EspR is a nucleoid-associated protein, best known as a DNA-binding regulator of virulence in Mycobacterium tuberculosis.

The target sequence: MSTTFAARLNRLFDTVYPPGRGPHTSAEVIAALKAEGITMSAPYLSQLRSGNRTNPSGATMAALANFFRIKAAYFTDDEYYEKLDKELQWLCTMRDDGVRRIAQRAHGLPSAAQQKVLDRIDELRRAEGIDA

The starting design, a 94-residue minibinder: SRKQAEAIESLVKALIMVFEALAKEKNPEVEKAYKELEDLVAKKVAEGKSPEEIVEAIKKEKEKQEEKLRGSIGFLRITMFFYNLDLLIKDYLQ

Structure prediction before any mutation:
């Protein structure tokens, strides 16, 4: 069973946005497309996101994919969708400043000590069921 | 200074380590990009380049890798990596 176009589109809005800020708004997308010479009305985009419109043109899909810097295949190819969706799930983890704190604390350690840090991370992830 | 240049290299390696540890699936294109960045920074450090010169080289490498990976599955990972690296280095040099 394939996810809907609306579900895939909303997944991009929810997860793909510049680091250091929050999600893009529909108005931002419309403005960015207009700056590139592509007209998309606010009501139409709202209908795509709500699922009231379910069959966007290839040009519409390409415009939206290009805004999010991904291939239009995300909308049309289930295998590609599933591969990219795994990356999107990971992206939320990488927005946390904890990543930088760990790197700051680990830099300068000898390779053997860094491997111990990696081993400990793996142990904690298994214990919490995160990688299952 | 020389010590700062070596610290930048160490921070690059540590951030790569963390990003790879947190990645659920390997991405060969991203792994190649990490290796190219690491090799670039190691070379600049060995050449005695200043921290400022190394930061500039990293900025150029960011643009190169983002263009190379544009539209690929690994693009977002690379973009996020360089964003975090920039902040990490700025915090260290501050």
């Amino acid at each position: 069973m394939s996810t809907t176009f609306a579900a895939r589109l909303n997944r991009l809005f929810d997860t793909v946005y510049p680091p250091g800020r929050g999600p893009h708004t529909s108005a931002e997308v419309i403005a960015a497309l207009k700056a590139e010479g592509i007209t998309m009305s606010a009501p139409y985009l709202s209908q795509l996101r709500s699922g009231n419109r379910t069959n966007p043109s290839g040009a519409t899909m390409a415009a939206l994919a290009n805004f999010f810097r991904i291939k239009a295949a995300y909308f049309t190819d289930d295998e590609y969708y599933e591969k990219l969706d795994k990356e999107l799930q990971w992206l939320c983890t990488m927005r946390d400043d904890g990543v930088r704190r760990i790197a700051q604390r680990a830099h300068g350690l000898p390779s053997a000590a860094q491997q111990k840090v990696l081993d400990r991370i793996d142990e904690l992830r298994r214990a919490e069921g995160i990688d299952a | 200074s020389r010590k700062q240049a070596e610290a930048i290299e160490s921070l690059v390696k540590a951030l790569i380590m963390v990003f790879e540890a947190l990645a659920k699936e390997k991405n060969p294109e991203v792994e190649k990009a990490y290796k190219e960045l690491e090799d670039l920074v190691a070379k600049k450090v060995a050449e005695g380049k200043s921290p400022e010169e190394i930061v500039e080289a990293i900025k150029k490498e960011k643009e190169k890798q983002e263009e190379k990976l544009r539209g690929s599955i690994g693009f977002l990972r690379i973009t996020m990596f360089f964003y975090n690296l920039d902040l990490l280095i700025k915090d260290y040099l501050q």

The site on EspR is mostly helical. It runs from Tyr80 past Trp90, Met94 and Arg100 to Leu118, bordered by loops carrying Pro19, Arg69 and His107. All structures and binding effects here are computed from models, and none is measured. Each step makes substitutions in the best binder design so far and is judged against it.

Do R70K and N84Y improve recognition of the target?

Prediction: No, recognition worsens. In the binder's loop, Arg70 sits near the like-charged target Arg69, while lysine finds no steady partner. On helix 4, Asn84 hydrogen-bonds to target Arg100. Tyrosine gives up that bond for one to the target's Met94 backbone and leans against Met94, Val99 and Arg100. The trade may be a poor one, though either substitution could be responsible.

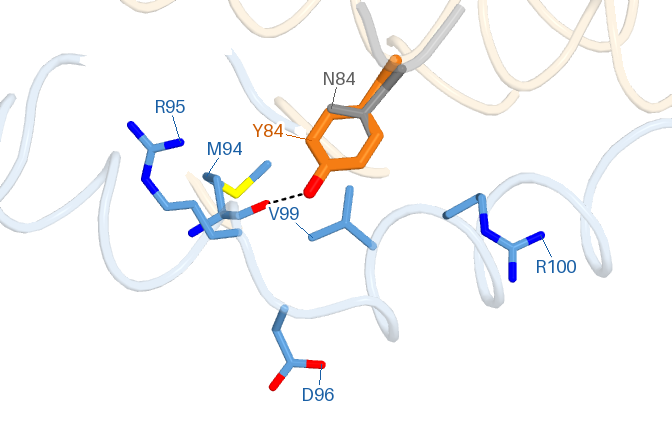
N84Y near target Met94, Val99 and Arg100, with the old side chain gray, the new one orange and target residues blue. Here and below, any dashes link polar atoms that lie close in one sampled model; the text follows the consensus of the predictions, so the two can differ.

Would you expect S10A and L87A to help this binder engage the target?

Prediction: No, they should hinder engagement. Ser10, on binder helix 1, hydrogen-bonds to target His107 and the Gly108 backbone. Alanine still touches His107 but has no hydroxyl to make those bonds. The binder's Ala87 keeps leucine's contact with target Arg100, using a smaller side chain.

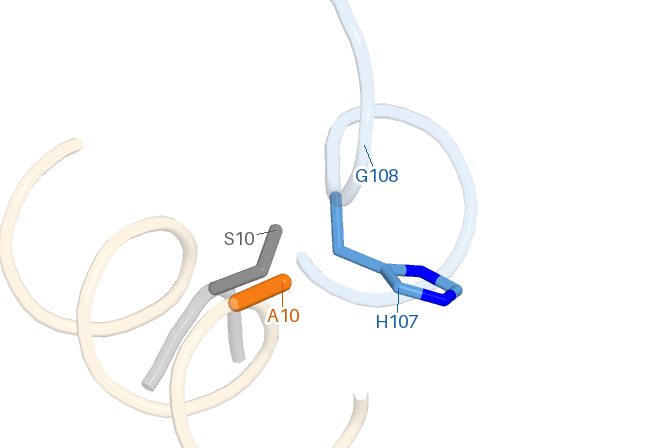
S10A beside target His107 and Gly108.

Is binding lost with I73F and N84M?

Prediction: Yes, binding declines. The binder's loop residue Ile73 nestles against target Tyr80, Lys83, Leu84 and Glu87, and the flatter phenylalanine loses Glu87. At binder position 84, methionine exchanges the hydrogen bond to target Arg100 for a nonpolar contact with Val99. Binder Asp91 picks up a salt bridge to Arg100, apparently without making up the difference.

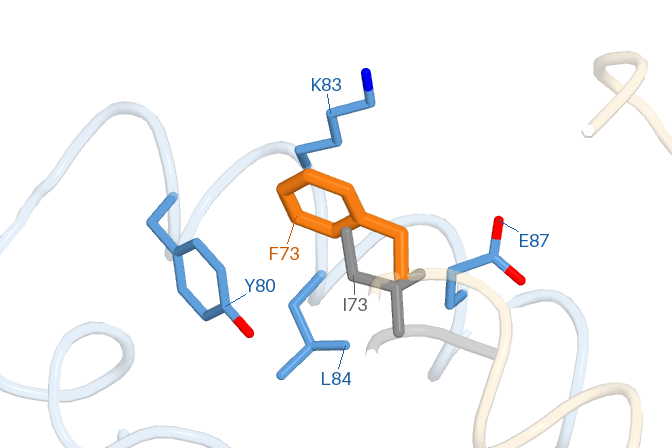
I73F among target Tyr80, Lys83, Leu84 and Glu87.

Up, down, or flat: how does L11K affect binding?

Prediction: Down. Leu11, on binder helix 1, rests against target His107. Lysine keeps that contact and adds hydrogen bonds to target Gln104 and His107, while binder Asn84 loosens its fit against target Arg100. The new bonds may not repay the cost of replacing a hydrophobic side chain with a charge that prefers water.

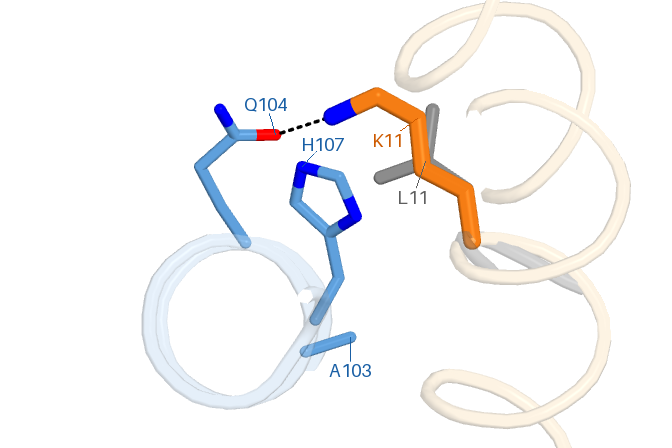
L11K near target Gln104 and His107.

Do S10A and L87M give better recognition of the target?

Prediction: No, recognition is poorer. Binder Met87 lies against target Arg100 as leucine does, while Ala10 again forfeits the hydrogen bonds to target His107 and Gly108. A setback with either a small or a long residue at 87 points toward the missing serine hydroxyl, although S10A is never tested alone.

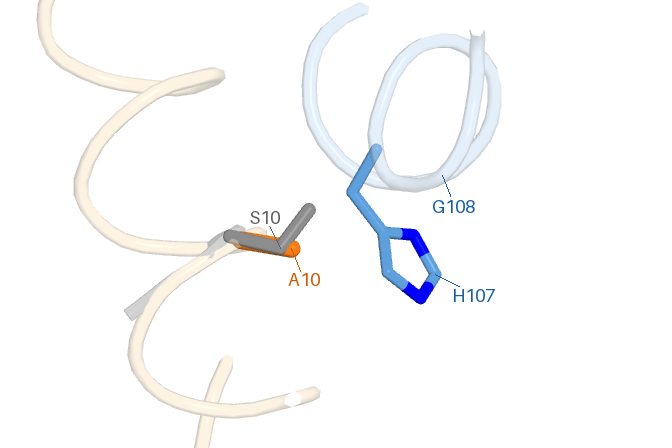
S10A next to target His107 and Gly108.

Would you expect A7T and L88T to help engagement?

Prediction: No, they should hinder it. Binder position 7 only grazes target His107 with either residue. The clearer change is on helix 4, where binder Leu88 lies along target Arg100 and Gln104 and the shorter threonine scarcely reaches them. Binder Asn84 also loses its hydrogen bond to Arg100. Long polar side chains have greasy stems, which leucine probably covers better.

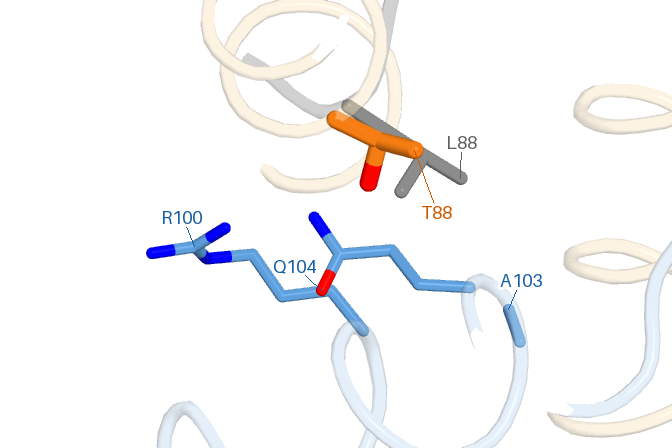
L88T near target Arg100 and Gln104.

Is binding lost with M17L and V18I?

Prediction: Yes, it declines. Both are conservative changes on binder helix 1. Leu17 keeps methionine's contacts with target Gln114 and Leu118. Ile18 keeps valine's contacts with target Ile102 and Ala103 but loses Val99. This hydrophobic patch may be particular about shape, though the contacts explain little.

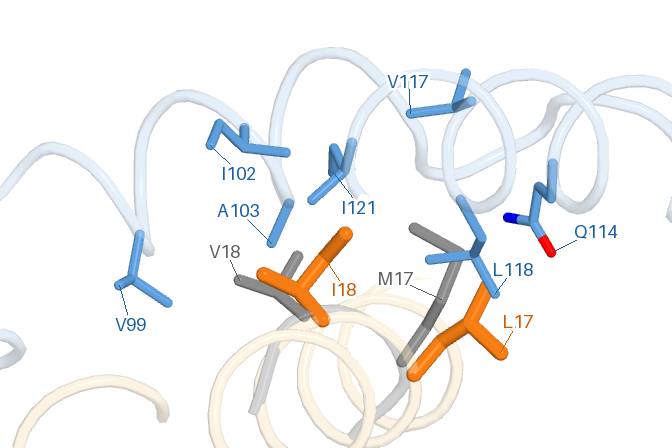
M17L and V18I facing target Val99, Ile102, Ala103, Gln114 and Leu118.

Up, down, or flat: what do L15Y and Y83F do to binding?

Prediction: Down, by a large margin. Binder Leu15 touches target Ala103, and tyrosine extends to Val99 as well. On helix 4, binder Phe83 meets target Pro19 just as tyrosine does. Helix 1 gains contacts elsewhere, while binder Arg77 sits less closely against target Glu87. None of this accounts for so large a drop, but a bulky ring at 15 may strain the fit.

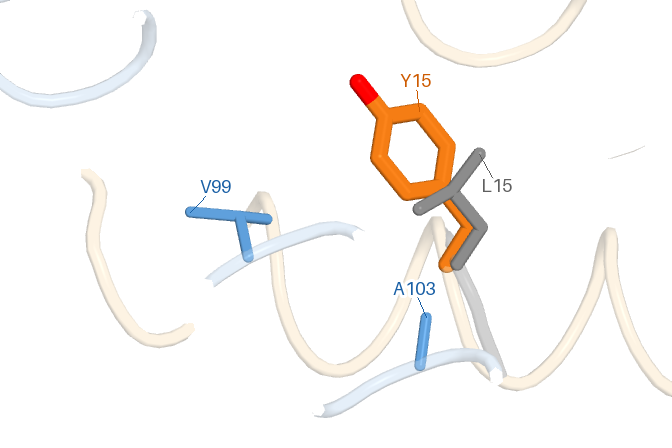
L15Y beside target Val99 and Ala103.

Does L11D improve recognition of the target?

Prediction: No, recognition is far worse. Aspartate hydrogen-bonds to target His107 but gives up leucine's snug contact with it. Binder Ser10 also loses its bond to His107, and Ala14 its contact. As with lysine, a charge seems poorly suited here, and this short one disturbs the neighbors around the histidine too.

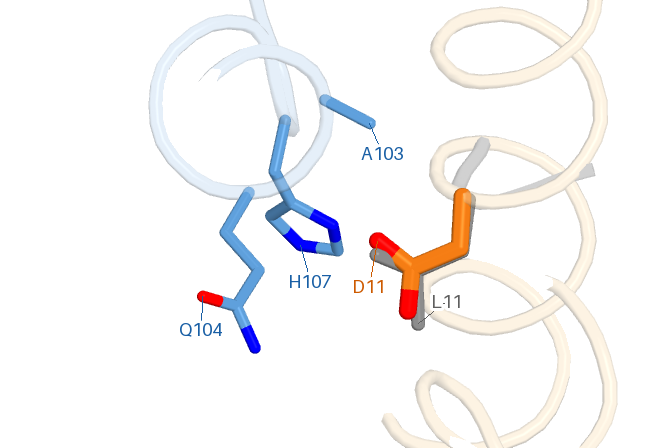
L11D near target Ala103, Gln104 and His107.

Would you expect K24P and Y83D to help the binder engage?

Prediction: Yes, they should help. In the loop after binder helix 1, Lys24 only brushes target Trp90, whereas proline settles against it, a common pairing of rings. Binder Asp83 keeps the contact with target Pro19. Elsewhere, binder Glu66 gains a salt bridge to target Arg69, and binder Asn84 a hydrogen bond to the target's Met94 backbone. The credit cannot be divided, and both substitutions are carried forward.

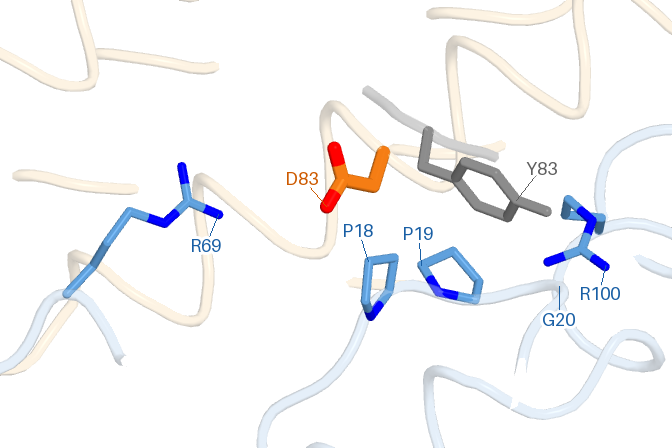
Y83D near target Pro19, Arg69 and Arg100.

Is binding lost with G71R and N84W?

Prediction: Yes, it declines sharply. Replacing the binder's loop Gly71 with arginine puts a positive charge against target Lys71. Binder Trp84 adds contacts with target Arg95 and Val99 but loses the hydrogen bond to Arg100. On helix 1, binder Ala14, Leu15 and Phe19 each lose a contact, suggesting that the added bulk shifts the binder. Every replacement of Asn84 so far drops that bond and fares worse, though always alongside another substitution.

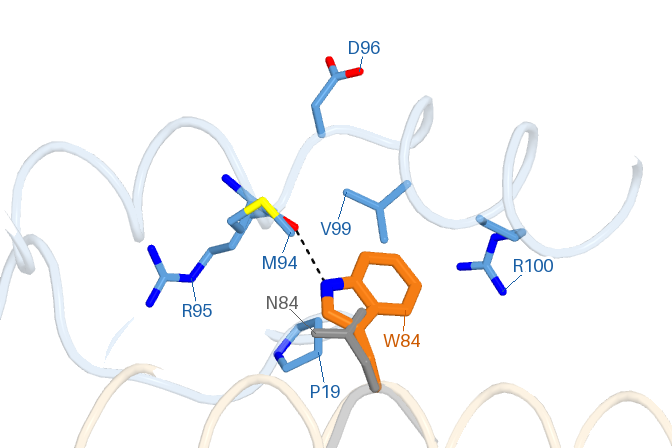
N84W among target Pro19, Met94, Arg95, Val99 and Arg100.

Up, down, or flat: how does F75I affect binding?

Prediction: Up. On binder helix 4, both phenylalanine and isoleucine lie against target Arg69. The difference appears nearby: binder Glu66 draws closer to Arg69, and binder Arg70 now hydrogen-bonds to the side chain and backbone of target Asn66. The smaller residue plausibly lets its neighbors settle in. F75I is carried forward.

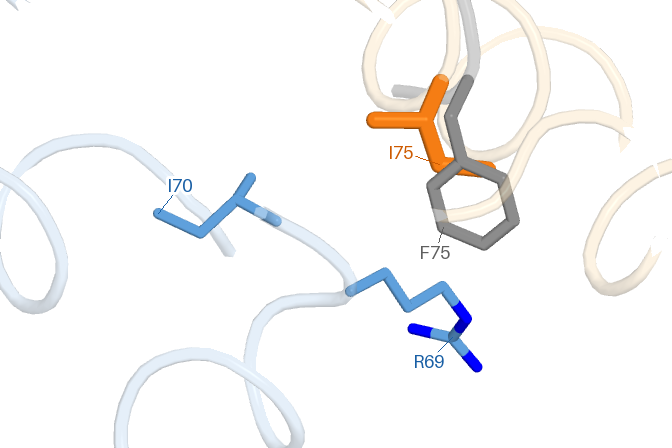
F75I beside target Arg69 and Ile70.

Does R77N improve recognition of the target?

Prediction: No, recognition is essentially unaffected. Arg77, on binder helix 4, forms a salt bridge with target Glu87 and touches Trp90. Asparagine keeps only the Trp90 contact, but the backbone of binder Gly74 gains a hydrogen bond to Glu87. The salt bridge looks replaceable. With no clear gain, the best design so far keeps Arg77.

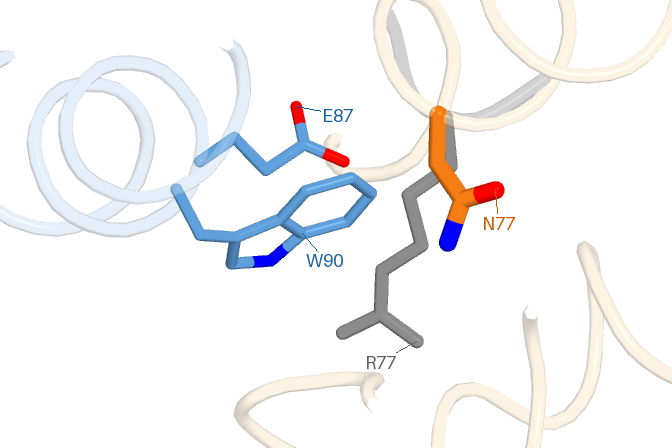
R77N near target Glu87 and Trp90.

Would you expect M17D and G71P to help engagement?

Prediction: No, they should hinder it. Binder Asp17 loses methionine's contact with target Gln114 and leaves a charge beside the hydrophobic Leu118. Binder Gly71 makes backbone hydrogen bonds with target Arg69 and Tyr80, and proline, which is rigid and lacks a backbone NH, makes neither. Binder Ser10 also loses its bond to target His107. Either substitution could explain the decline.

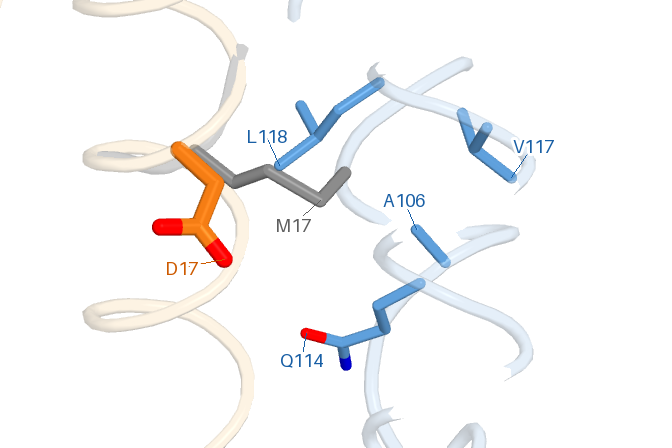
M17D near target Gln114 and Leu118.

Is binding lost with A23V and R77V?

Prediction: No, it's preserved. In the binder's loop, Ala23 just skims target Trp90, while valine reaches both Trp90 and Met94. Binder Val77 trades the salt bridge for a backbone hydrogen bond to target Glu87 and also touches Trp90 and Met94. However, binder Phe19 loses Trp90, and Leu22 loses its hold on both residues. Gains and losses seem to cancel, and neither substitution is kept.

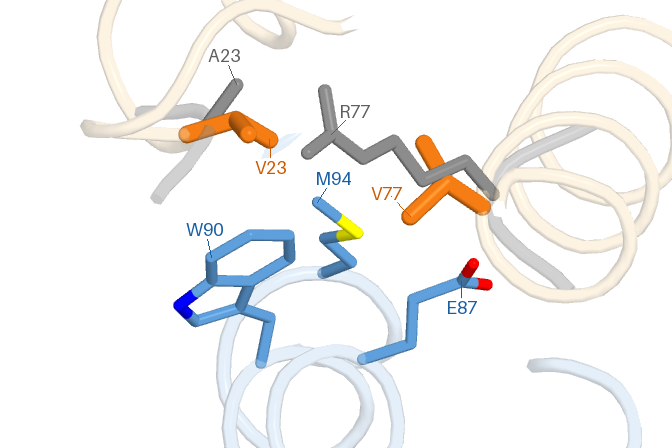
A23V and R77V around target Glu87, Trp90 and Met94.

Up, down, or flat: what do A23G and R77M do to binding?

Prediction: Up. Binder Gly23, like alanine, makes only glancing contact. Binder Met77 gives up the salt bridge and the contact with target Trp90, and lies against Glu87 and Met94 instead. Target Glu87 now hydrogen-bonds to the backbone of binder Gly74, Leu76 and Met77, an arrangement that suits a carboxylate at the start of a helix. Asparagine and valine at 77 allow some of this without a net gain, so the fuller set of bonds, methionine's fit or glycine's flexibility may matter. Both substitutions are carried forward.

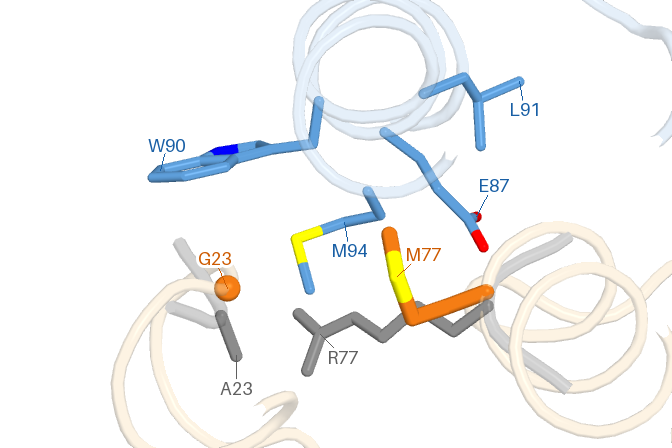
A23G and R77M around target Glu87, Trp90 and Met94.

Do L11Y and R70V improve recognition of the target?

Prediction: No, recognition worsens. Binder Tyr11 touches target Gln104 and His107 and hydrogen-bonds to the histidine. Binder Val70 removes a like charge beside target Arg69, but largely loses contact with it and cannot make arginine's hydrogen bonds to Asn66. That loss may matter, though a new hydrogen bond at 11 has not paid off with lysine or aspartate either.

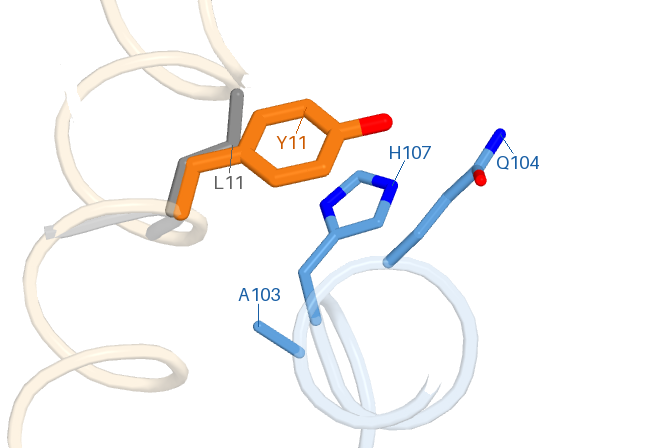
L11Y beside target Gln104 and His107.

Would you expect E66Q and T79Q to help the binder engage?

Prediction: No, engagement seems unaffected. On binder helix 3, Gln66 turns glutamate's salt bridge with target Arg69 into a neutral hydrogen bond. On helix 4, Gln79 reaches farther than threonine and also bonds to Arg69. The added bond may offset the lost charge pairing. Neither substitution is kept.

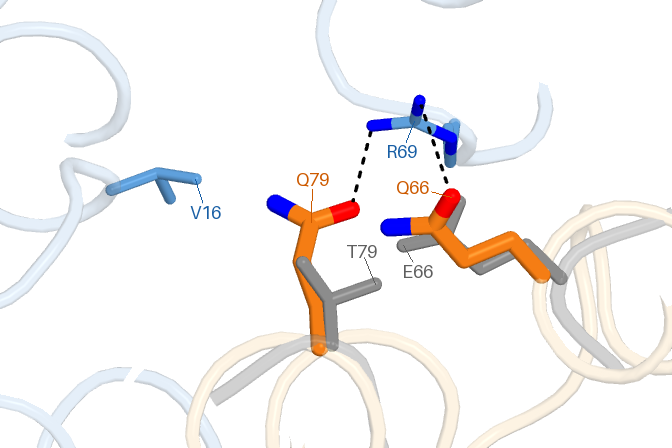
E66Q and T79Q near target Val16 and Arg69.

Is binding lost with L76V?

Prediction: No, it holds about level. Binder Leu76 sits among target Val16, Ile70, Leu84, Glu87 and Leu91. The shorter valine loses Val16 and Ile70 but picks up target Leu88, and the nearby backbone bonds to Glu87 disappear. This pocket seems to accept either aliphatic shape, and those bonds appear not to be essential. Leu76 stays.

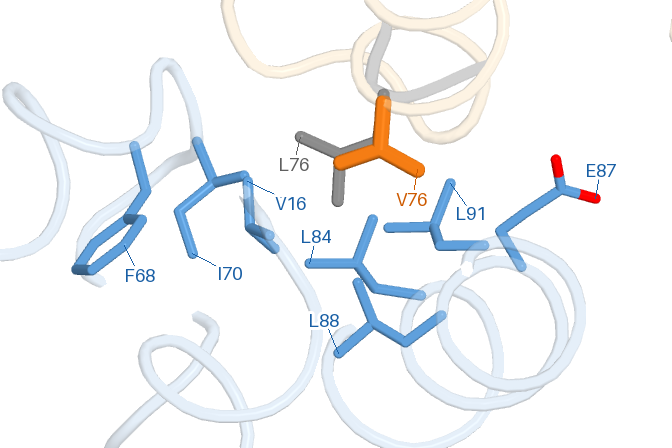
L76V among target Val16, Ile70, Leu84, Glu87, Leu88 and Leu91.

The best design overall comes from the A23G and R77M step and also carries K24P, Y83D and F75I. It is predicted to bind far better than the start, and its interface is modelled with confidence.

The final sequence: SRKQAEAIESLVKALIMVFEALGPEKNPEVEKAYKELEDLVAKKVAEGKSPEEIVEAIKKEKEKQEEKLRGSIGILMITMFFDNLDLLIKDYLQ

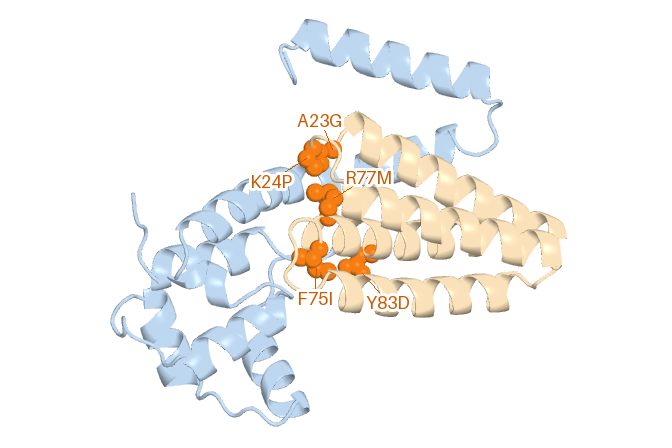
The whole final complex, with the target pale blue, the binder pale orange and side chains that differ from the start as orange spheres.

So what does EspR want from a binder? On helix 1, the predictions favor a serine at 10 bonding to target His107 and Gly108, with leucine beside it at 11. The binder's nonpolar Ala14, Leu15, Met17, Val18, Phe19 and Leu22 then cover the target from Met94 to Leu118. In the following loop, they favor Gly23 and a Pro24 that rests on target Trp90.

Around target Asn66 and Arg69, they favor a polar partner at binder position 66, arginine at 70, glycine at 71 and isoleucine over phenylalanine at 75. Binder Ile73 and an aliphatic residue at 76 cover the patch around target Leu84, while Met77 and Met80 meet target Met94. Farther along helix 4, the favored arrangement has Asp83 by target Pro19, Asn84 bonding to target Arg100, and leucines at 87 and 88 lying along that arginine. Many of these preferences come from paired substitutions and remain tentative.

The predictions argue most directly against a charge at binder position 11, and more cautiously against bulky rings at 15 and 84, aspartate at 17, replacing Gly71 or shortening Leu88. Extra contacts alone do not reliably improve predicted binding, and the favored design wins by modest changes that appear to help neighboring residues fit.